# A Two-Helix Minibinder Against Serine Acetyltransferase

The target is serine acetyltransferase from Gammaproteobacteria, an enzyme of cysteine biosynthesis. The binder has 71 residues.

Target sequence: MLVNRCFTVFKKVLRWFLFGDTIEVLYYRSIKYSNKGAFYKYIAILCSRRINRKYACYLSQKAIVGRNIKFPHPVGIVIGDGVTIAEDAIIYQNVTLGAARVGEGVKGLYPKIGKDVVIFAGAKVIGGITIGDGAVIGANSVVTKDIPANVSAVGIPARIVGDI

Starting binder: MFDEMLDDFEKQKNYDRRKIAEARAKLASGSASSGEERAALEAEIKMYQNFIKMYEARQRRTRQEKEEDNQ

Predicted complex (target, then binder):
């Protein structure tokens, strides 16, 4: 009787983690449990595996992600290990937030994304740069330099095209 | 593992503190002359302060996880 209840609860918990949740919930769960004890760490692995298999996204558990991230079209997104994303960011499909070439001193190699930033489809945000709060990165842009707050940047390499 | 993570977060906070200090120096020196320029620097400071808060929260969680792992 008690053993059957344990299996039922386990199956229900597993179903919630694997089948009924959005990519955002899966990502936050994978981050939350990634360094917990064996049971929770296993759940984190399953969440990460589902993200990889269902959405073809690589969303690093080592990234620091603020609340309320949104992926409106969750496919082909890459978030690298050292990335920091503040609150309320919106990240479209095929966006890469990743490392640059080796070696700026204390800057680090990964982007910092401010709050309320929108990054449109296909943009590549590369290196130890900062995207200011409220900035908008245009589709298919390549961003390798800091972007101020509340501006739009587009192109390859990205250029500031206006205030928001 | 945990100690390396904690050190890396501290390095990130130090970078952010330096950025804040640079922005404050510009405000104090008067080199940012327009209201728009000053508002932009104040927003930059607030943004880096928020990053520091995020790293501090992550460090607290990492220390807690380190202690749980040692049990």

The site consists mostly of loops and short strands. Target Ile64, Thr84 and Ala86 offer a packing surface, with Lys112, Glu87 and Thr130 supplying polar partners. The binder engages it mainly through its second helix, with support from the first.

All structures and outcomes here are computed: a prediction, not an assay, decides each verdict. Each variant is built on, and compared with, the best design so far, called the template.

## 1. Positions 5 and 51

When leucine in place of Met5 and tyrosine in place of Phe51 are modeled together, the complex is greatly destabilized, and no reliable pose emerges. In the template, Met5 only grazes target Asn35, whereas Phe51 rests against target Thr84, Lys112 and Ile113. An added hydroxyl may be hard to accommodate there, although the paired mutations cannot be separated.

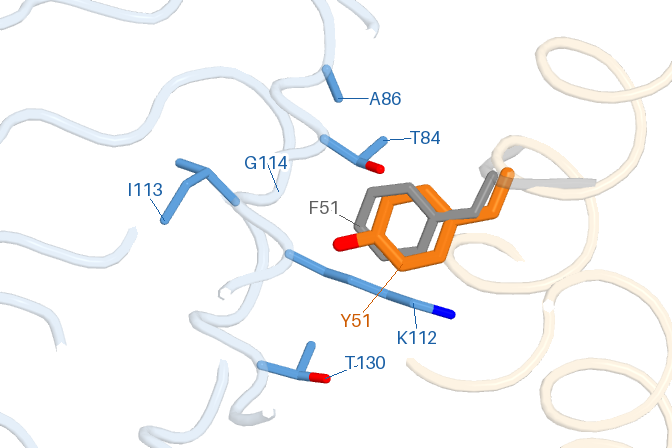
Tyrosine in place of Phe51, overlaid on the earlier pose near target Thr84, Lys112 and Ile113, with the old side chain gray, the new one orange and target residues blue. Dashes in these pictures mark polar contacts in a single prediction; the text counts only contacts that most of the models share.

## 2. Positions 12 and 18

With tryptophan in place of Gln12 and valine in place of Arg18, predicted binding comes out far weaker, with no dependable pose. Both lie in the first helix, where Gln12 hydrogen-bonds to target Lys112 and Arg18 has no lasting partner. The bulky indole might crowd the site, or valine, a poor helix former, might unsettle the binder.

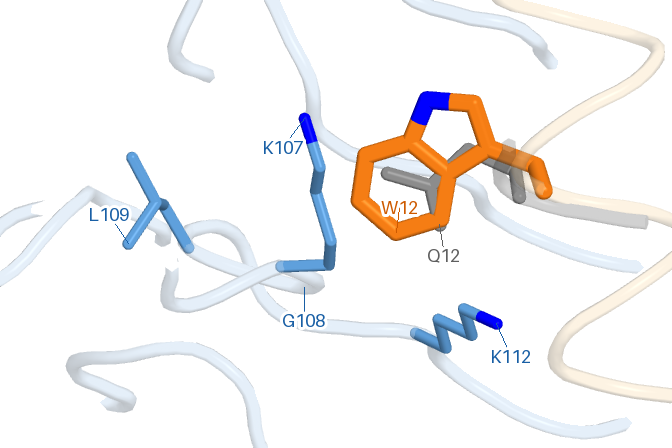
Tryptophan in place of Gln12, with target Lys107, Gly108, Leu109 and Lys112.

## 3. Positions 47 and 54

Where proline replaces Met47 and tryptophan replaces Met54, predicted affinity drops steeply and the binder's placement becomes uncertain. In the template, Met47 covers target Thr130, Gly132 and Asp133, while Met54 lies on target Ile64, Thr84 and Ala86. Proline disrupts helical hydrogen bonding, and tryptophan lacks methionine's slender flexibility, so either could be responsible.

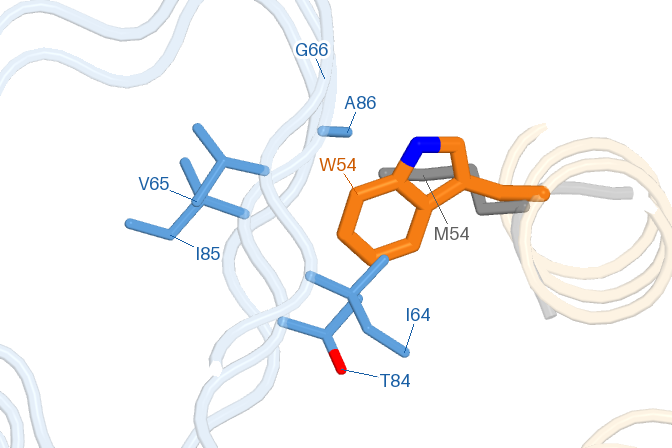
Tryptophan in place of Met54, overlaid on the earlier pose near target Ile64, Thr84 and Ala86.

## 4. Positions 51 and 55

For tyrosine in place of Phe51 with tryptophan in place of Tyr55, predicted affinity is much diminished, and no convincing complex forms. The original rings sit one turn apart and share target Thr84. Tyr55 also hydrogen-bonds to that threonine and leans on target Ile64. Enlarging both rings may overfill this surface, and tryptophan lacks the tyrosine hydroxyl.

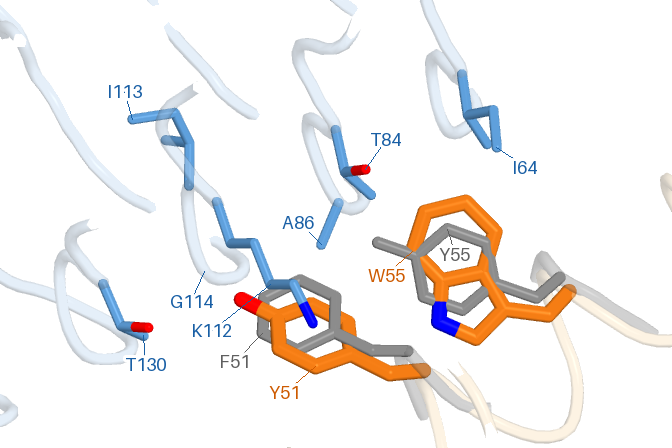
Tyrosine in place of Phe51 and tryptophan in place of Tyr55, overlaid on the earlier pose near target Ile64, Thr84 and Lys112.

## 5. Positions 50 and 58

Leucine in place of Asn50 and threonine in place of Arg58 shift predicted binding very unfavorably, leaving the pose unresolved. In the template's second helix, Asn50 hydrogen-bonds to target Glu87 and Arg58 lies against target Ile64. Leucine cannot make that bond, and threonine has little of arginine's reach. Either loss could matter.

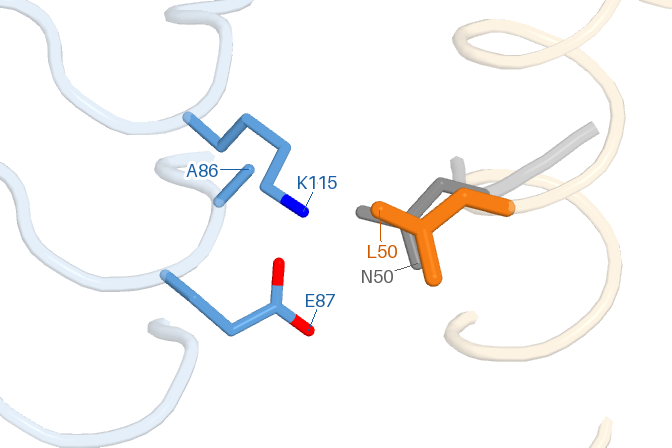
Leucine in place of Asn50, overlaid on the earlier pose near target Ala86, Glu87 and Lys115.

## 6. Positions 9 and 51

With methionine in place of Phe9 and leucine in place of Phe51, predicted binding worsens sharply, and no pose can be trusted. Phe9 of the first helix ordinarily meets target Ile64. Phe51 has now been replaced in three strongly disfavored variants, which suggests that its flat, nonpolar ring suits the site, though each variant carries a second mutation.

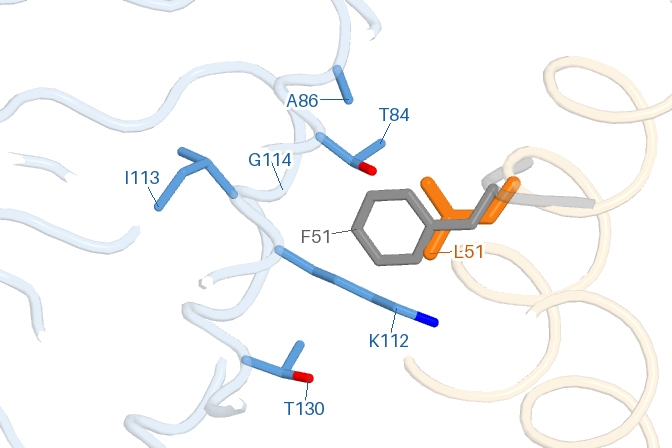
Leucine in place of Phe51, overlaid on the earlier pose near target Thr84, Lys112 and Ile113.

## 7. Position 16

When serine in place of Asp16 is modeled, the complex is severely destabilized and loses its defined pose. Asp16, in the first helix, forms a salt bridge with target Lys112, which short, neutral serine cannot reproduce. Because this mutation stands alone, the loss belongs to position 16, and the missing charge is a likely cause.

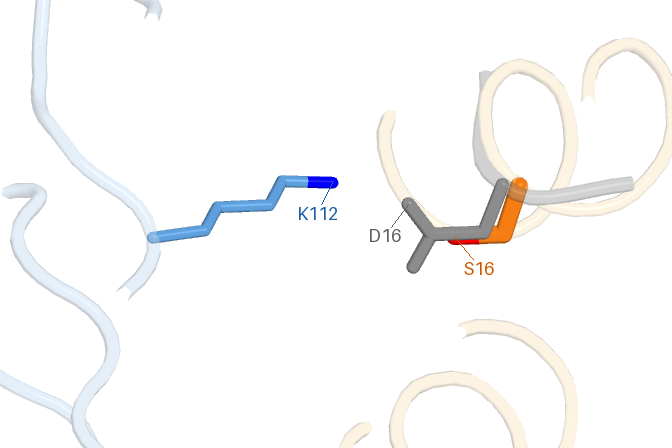
Serine in place of Asp16, overlaid on the earlier pose beside target Lys112.

## 8. Positions 36 and 69

With lysine in place of Glu36 and histidine in place of Asp69, predicted binding comes out stronger. Neither original residue, at opposite ends of the second helix, has a steady target contact. The binder's new Lys36 forms a salt bridge with target Asp163, while His69 remains unengaged. That charge pair is a plausible source of the gain, although it is not tested alone. Both mutations enter the template.

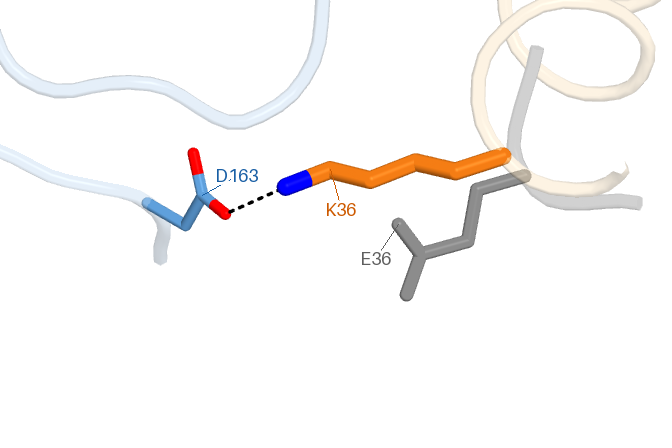
Lysine in place of the binder's Glu36, with target Asp163.

## 9. Positions 16 and 65

Where proline replaces Asp16 and lysine replaces Glu65, predicted affinity falls far, with no credible pose. Proline removes the salt bridge to target Lys112. Glu65, late in the second helix, brushes target Lys32, Asn35 and Lys36, so a lysine there would face like charges. Repulsion may contribute, but losing Asp16 could suffice.

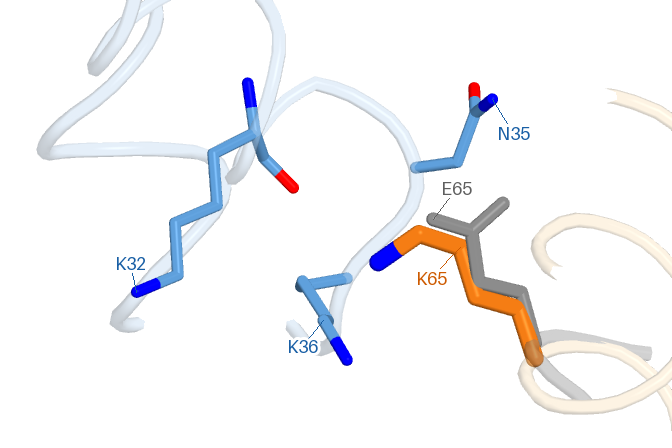
Lysine in place of Glu65, overlaid on the earlier pose near target Lys32, Asn35 and Lys36.

## 10. Position 16

For glutamine in place of Asp16, predicted affinity is greatly diminished, and the binder finds no settled position. Glutamine can hydrogen-bond and reaches farther than serine, yet it too is neutral. Together, these single mutations suggest that target Lys112 needs a negative partner and that polarity is not enough.

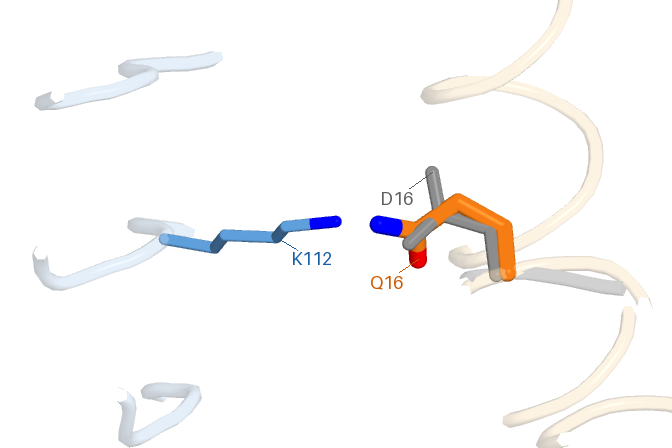
Glutamine in place of Asp16, overlaid on the earlier pose beside target Lys112.

## 11. Position 12

Leucine in place of Gln12 leaves predicted binding about where it was. The hydrogen bond to target Lys112 gives way to a glancing contact, so that bond appears dispensable. Its loss alone therefore seems unlikely to explain variant 2, where tryptophan's bulk or the accompanying valine remains suspect. The template keeps Gln12.

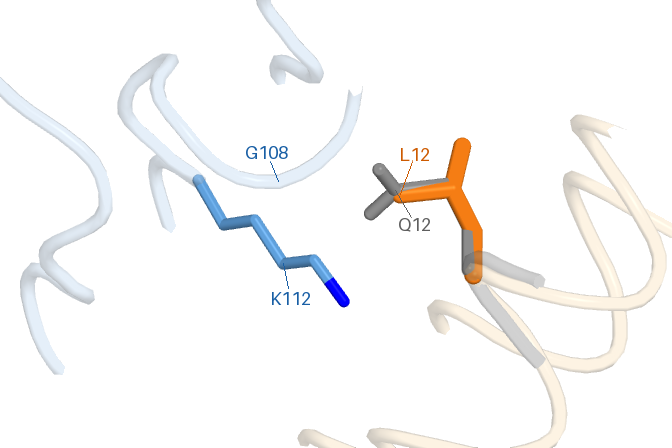
Leucine in place of Gln12, with target Gly108 and Lys112.

## 12. Position 68

With tyrosine in place of Glu68, predicted binding worsens. Near the binder's C-terminus, a salt bridge to target Lys36 is exchanged for a faint touch on target Gly37. Elsewhere, Met54 gains contact with target Thr84 and Arg58 hydrogen-bonds to the backbone of target Ala63, but these apparently do not repay the lost charge pair. Glu68 stays.

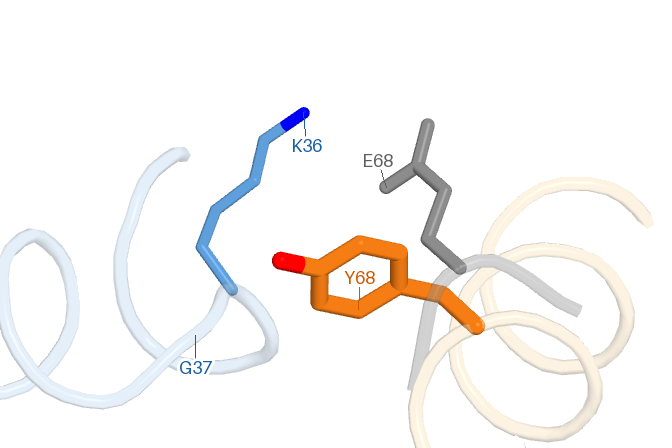
Tyrosine in place of Glu68, with target Lys36 and Gly37.

## 13. Positions 36 and 50

When alanine in place of the binder's Lys36 and glutamate in place of Asn50 are modeled, the complex is strongly destabilized and its geometry is uncertain. Alanine gives up the salt bridge to target Asp163, and glutamate puts a negative charge where asparagine bonded to target Glu87. The starting design holds a pose without that bridge, so repulsion at position 50 is the likelier, though unproven, explanation.

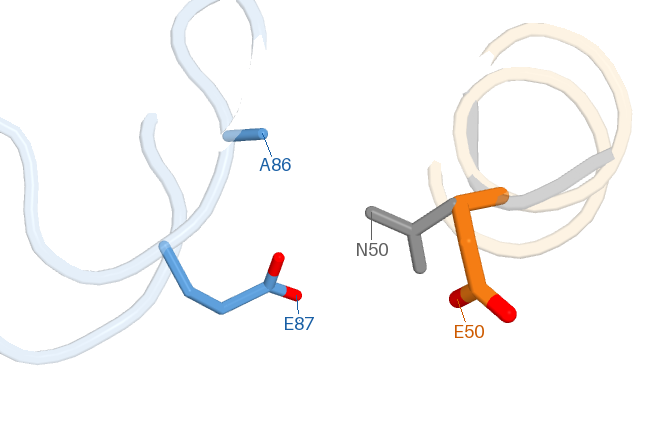
Glutamate in place of Asn50, overlaid on the earlier pose near target Ala86 and Glu87.

## 14. Positions 15 and 65

With lysine in place of Tyr15 and aspartate in place of Glu65, predicted binding comes out stronger. Position 15 merely trades a light contact with target Lys112 for light contacts with target Lys107 and Gly108. Where Glu65 only skimmed the surface, Asp65 settles against target Asn35 and Lys36 and forms a salt bridge with the latter. Arg58 also gains a hydrogen bond to the backbone of target Ala63. The shorter acid may position its charge better, but the credit cannot be divided. Both mutations are carried forward.

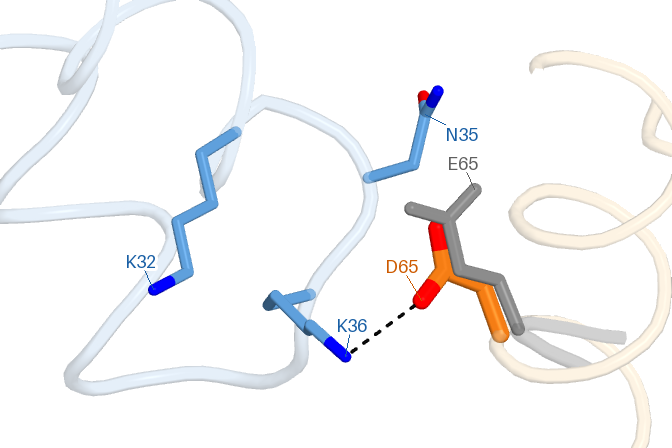
Aspartate in place of Glu65, with target Lys32, Asn35 and Lys36.

## 15. Positions 54 and 55

Where leucine replaces Met54 and methionine replaces Tyr55, predicted affinity declines sharply. Leu54 keeps contact with target Ala86 but loses Ile64, while Met55 keeps target Ile64 but loses both the packing and the hydrogen bond at Thr84. Gln12 also lets go of target Lys112. New contacts from Phe51 to target Thr130 and from Arg58 to the backbone of target Gln61 do not compensate. Hydrophobicity alone seems insufficient here, and the template is unchanged.

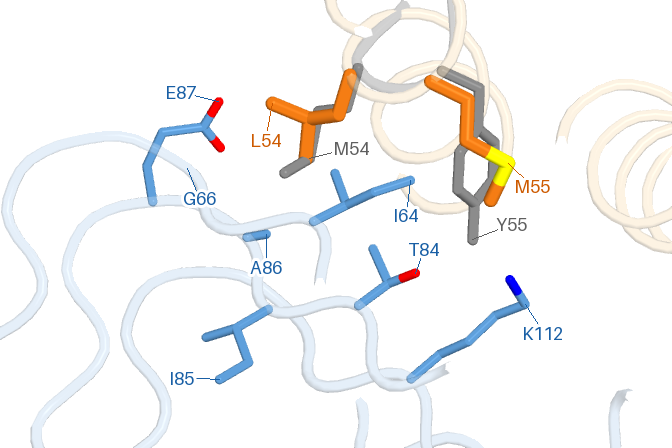
Leucine in place of Met54 and methionine in place of Tyr55, with target Ile64, Thr84 and Ala86.

## 16. Positions 16 and 69

For histidine in place of Asp16 with tyrosine in place of His69, predicted affinity is much reduced, and no firm pose results. His69 has no steady partner in the template, while histidine at position 16 cannot offer target Lys112 a negative charge. The outcome agrees with the other Asp16 replacements, although tyrosine may contribute.

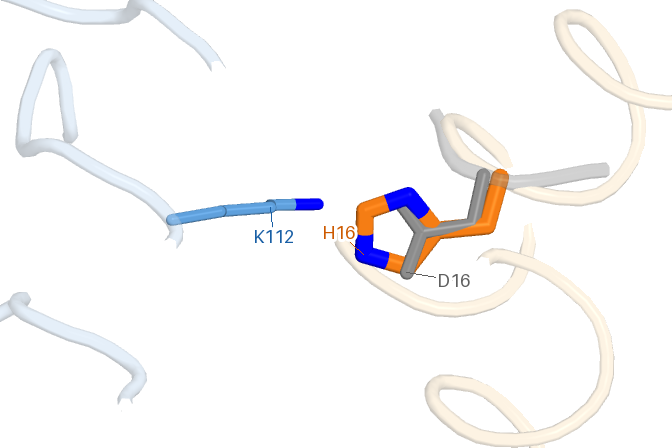
Histidine in place of Asp16, overlaid on the earlier pose beside target Lys112.

## 17. Position 9

Leucine in place of Phe9 shifts predicted binding favorably. Both side chains rest on target Ile64, so the contacts do not explain the gain. The smaller, branched residue may simply fit better. An aromatic ring is evidently unnecessary here, which adds to the suspicion that Phe51 was the costly loss in variant 6. Leu9 joins the template.

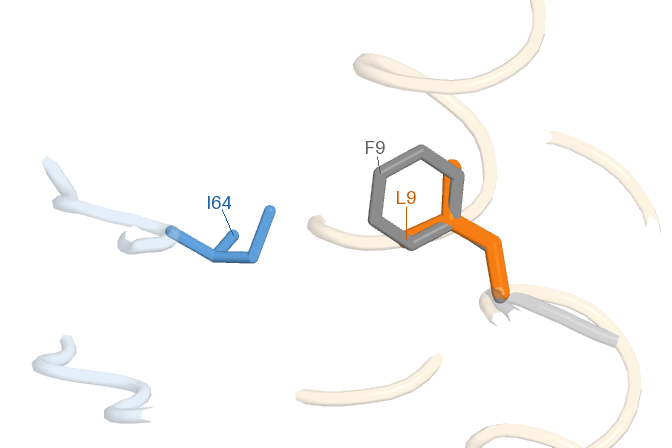
Leucine in place of Phe9, with target Ile64.

## The resulting design

Variant 17 is the best design overall, with a confidently modeled interface and predicted binding far better than at the start. It carries Leu9, Lys15, Lys36, Asp65 and His69.

Final binder: MFDEMLDDLEKQKNKDRRKIAEARAKLASGSASSGKERAALEAEIKMYQNFIKMYEARQRRTRQDKEEHNQ

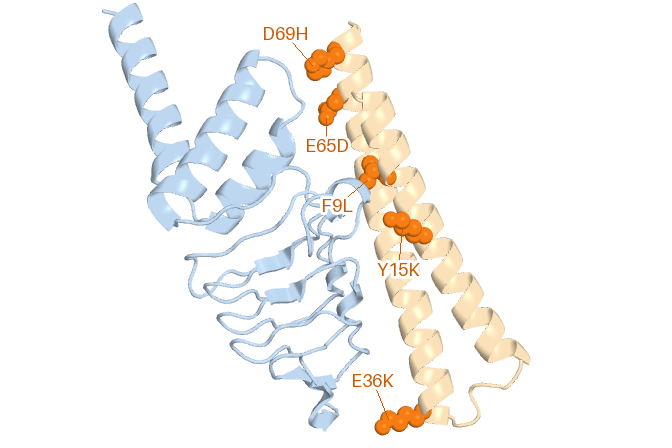
The final complex, with the target pale blue, the binder pale orange and side chains that differ from the start shown as orange spheres.

## What the target asks of a binder

The predictions favor a closely fitted core over target Ile64, Thr84 and Ala86, supplied by binder Phe51, Met54 and Tyr55, with Leu9 and Arg58 also meeting Ile64. Beside this core, binder Met47 and Tyr48 cover target Thr130, and the neutral amide of Asn50 bonds to target Glu87. Much of this evidence comes from paired mutations, and Tyr48 is never varied.

Around the core, the predictions favor complementary charges. The clearest case is binder Asp16 opposite target Lys112. Binder Asp65 and Glu68 pair with target Lys36, and the binder's own Lys36 pairs with target Asp163. Position 12 accepts either glutamine or leucine.

The changes to avoid, on these predictions, are removing the acid at binder position 16 or 68 and altering the size or shape of residues 51, 54 and 55. More tentatively, they also argue against proline in the contact helices and against like charges facing target Glu87 or Lys36.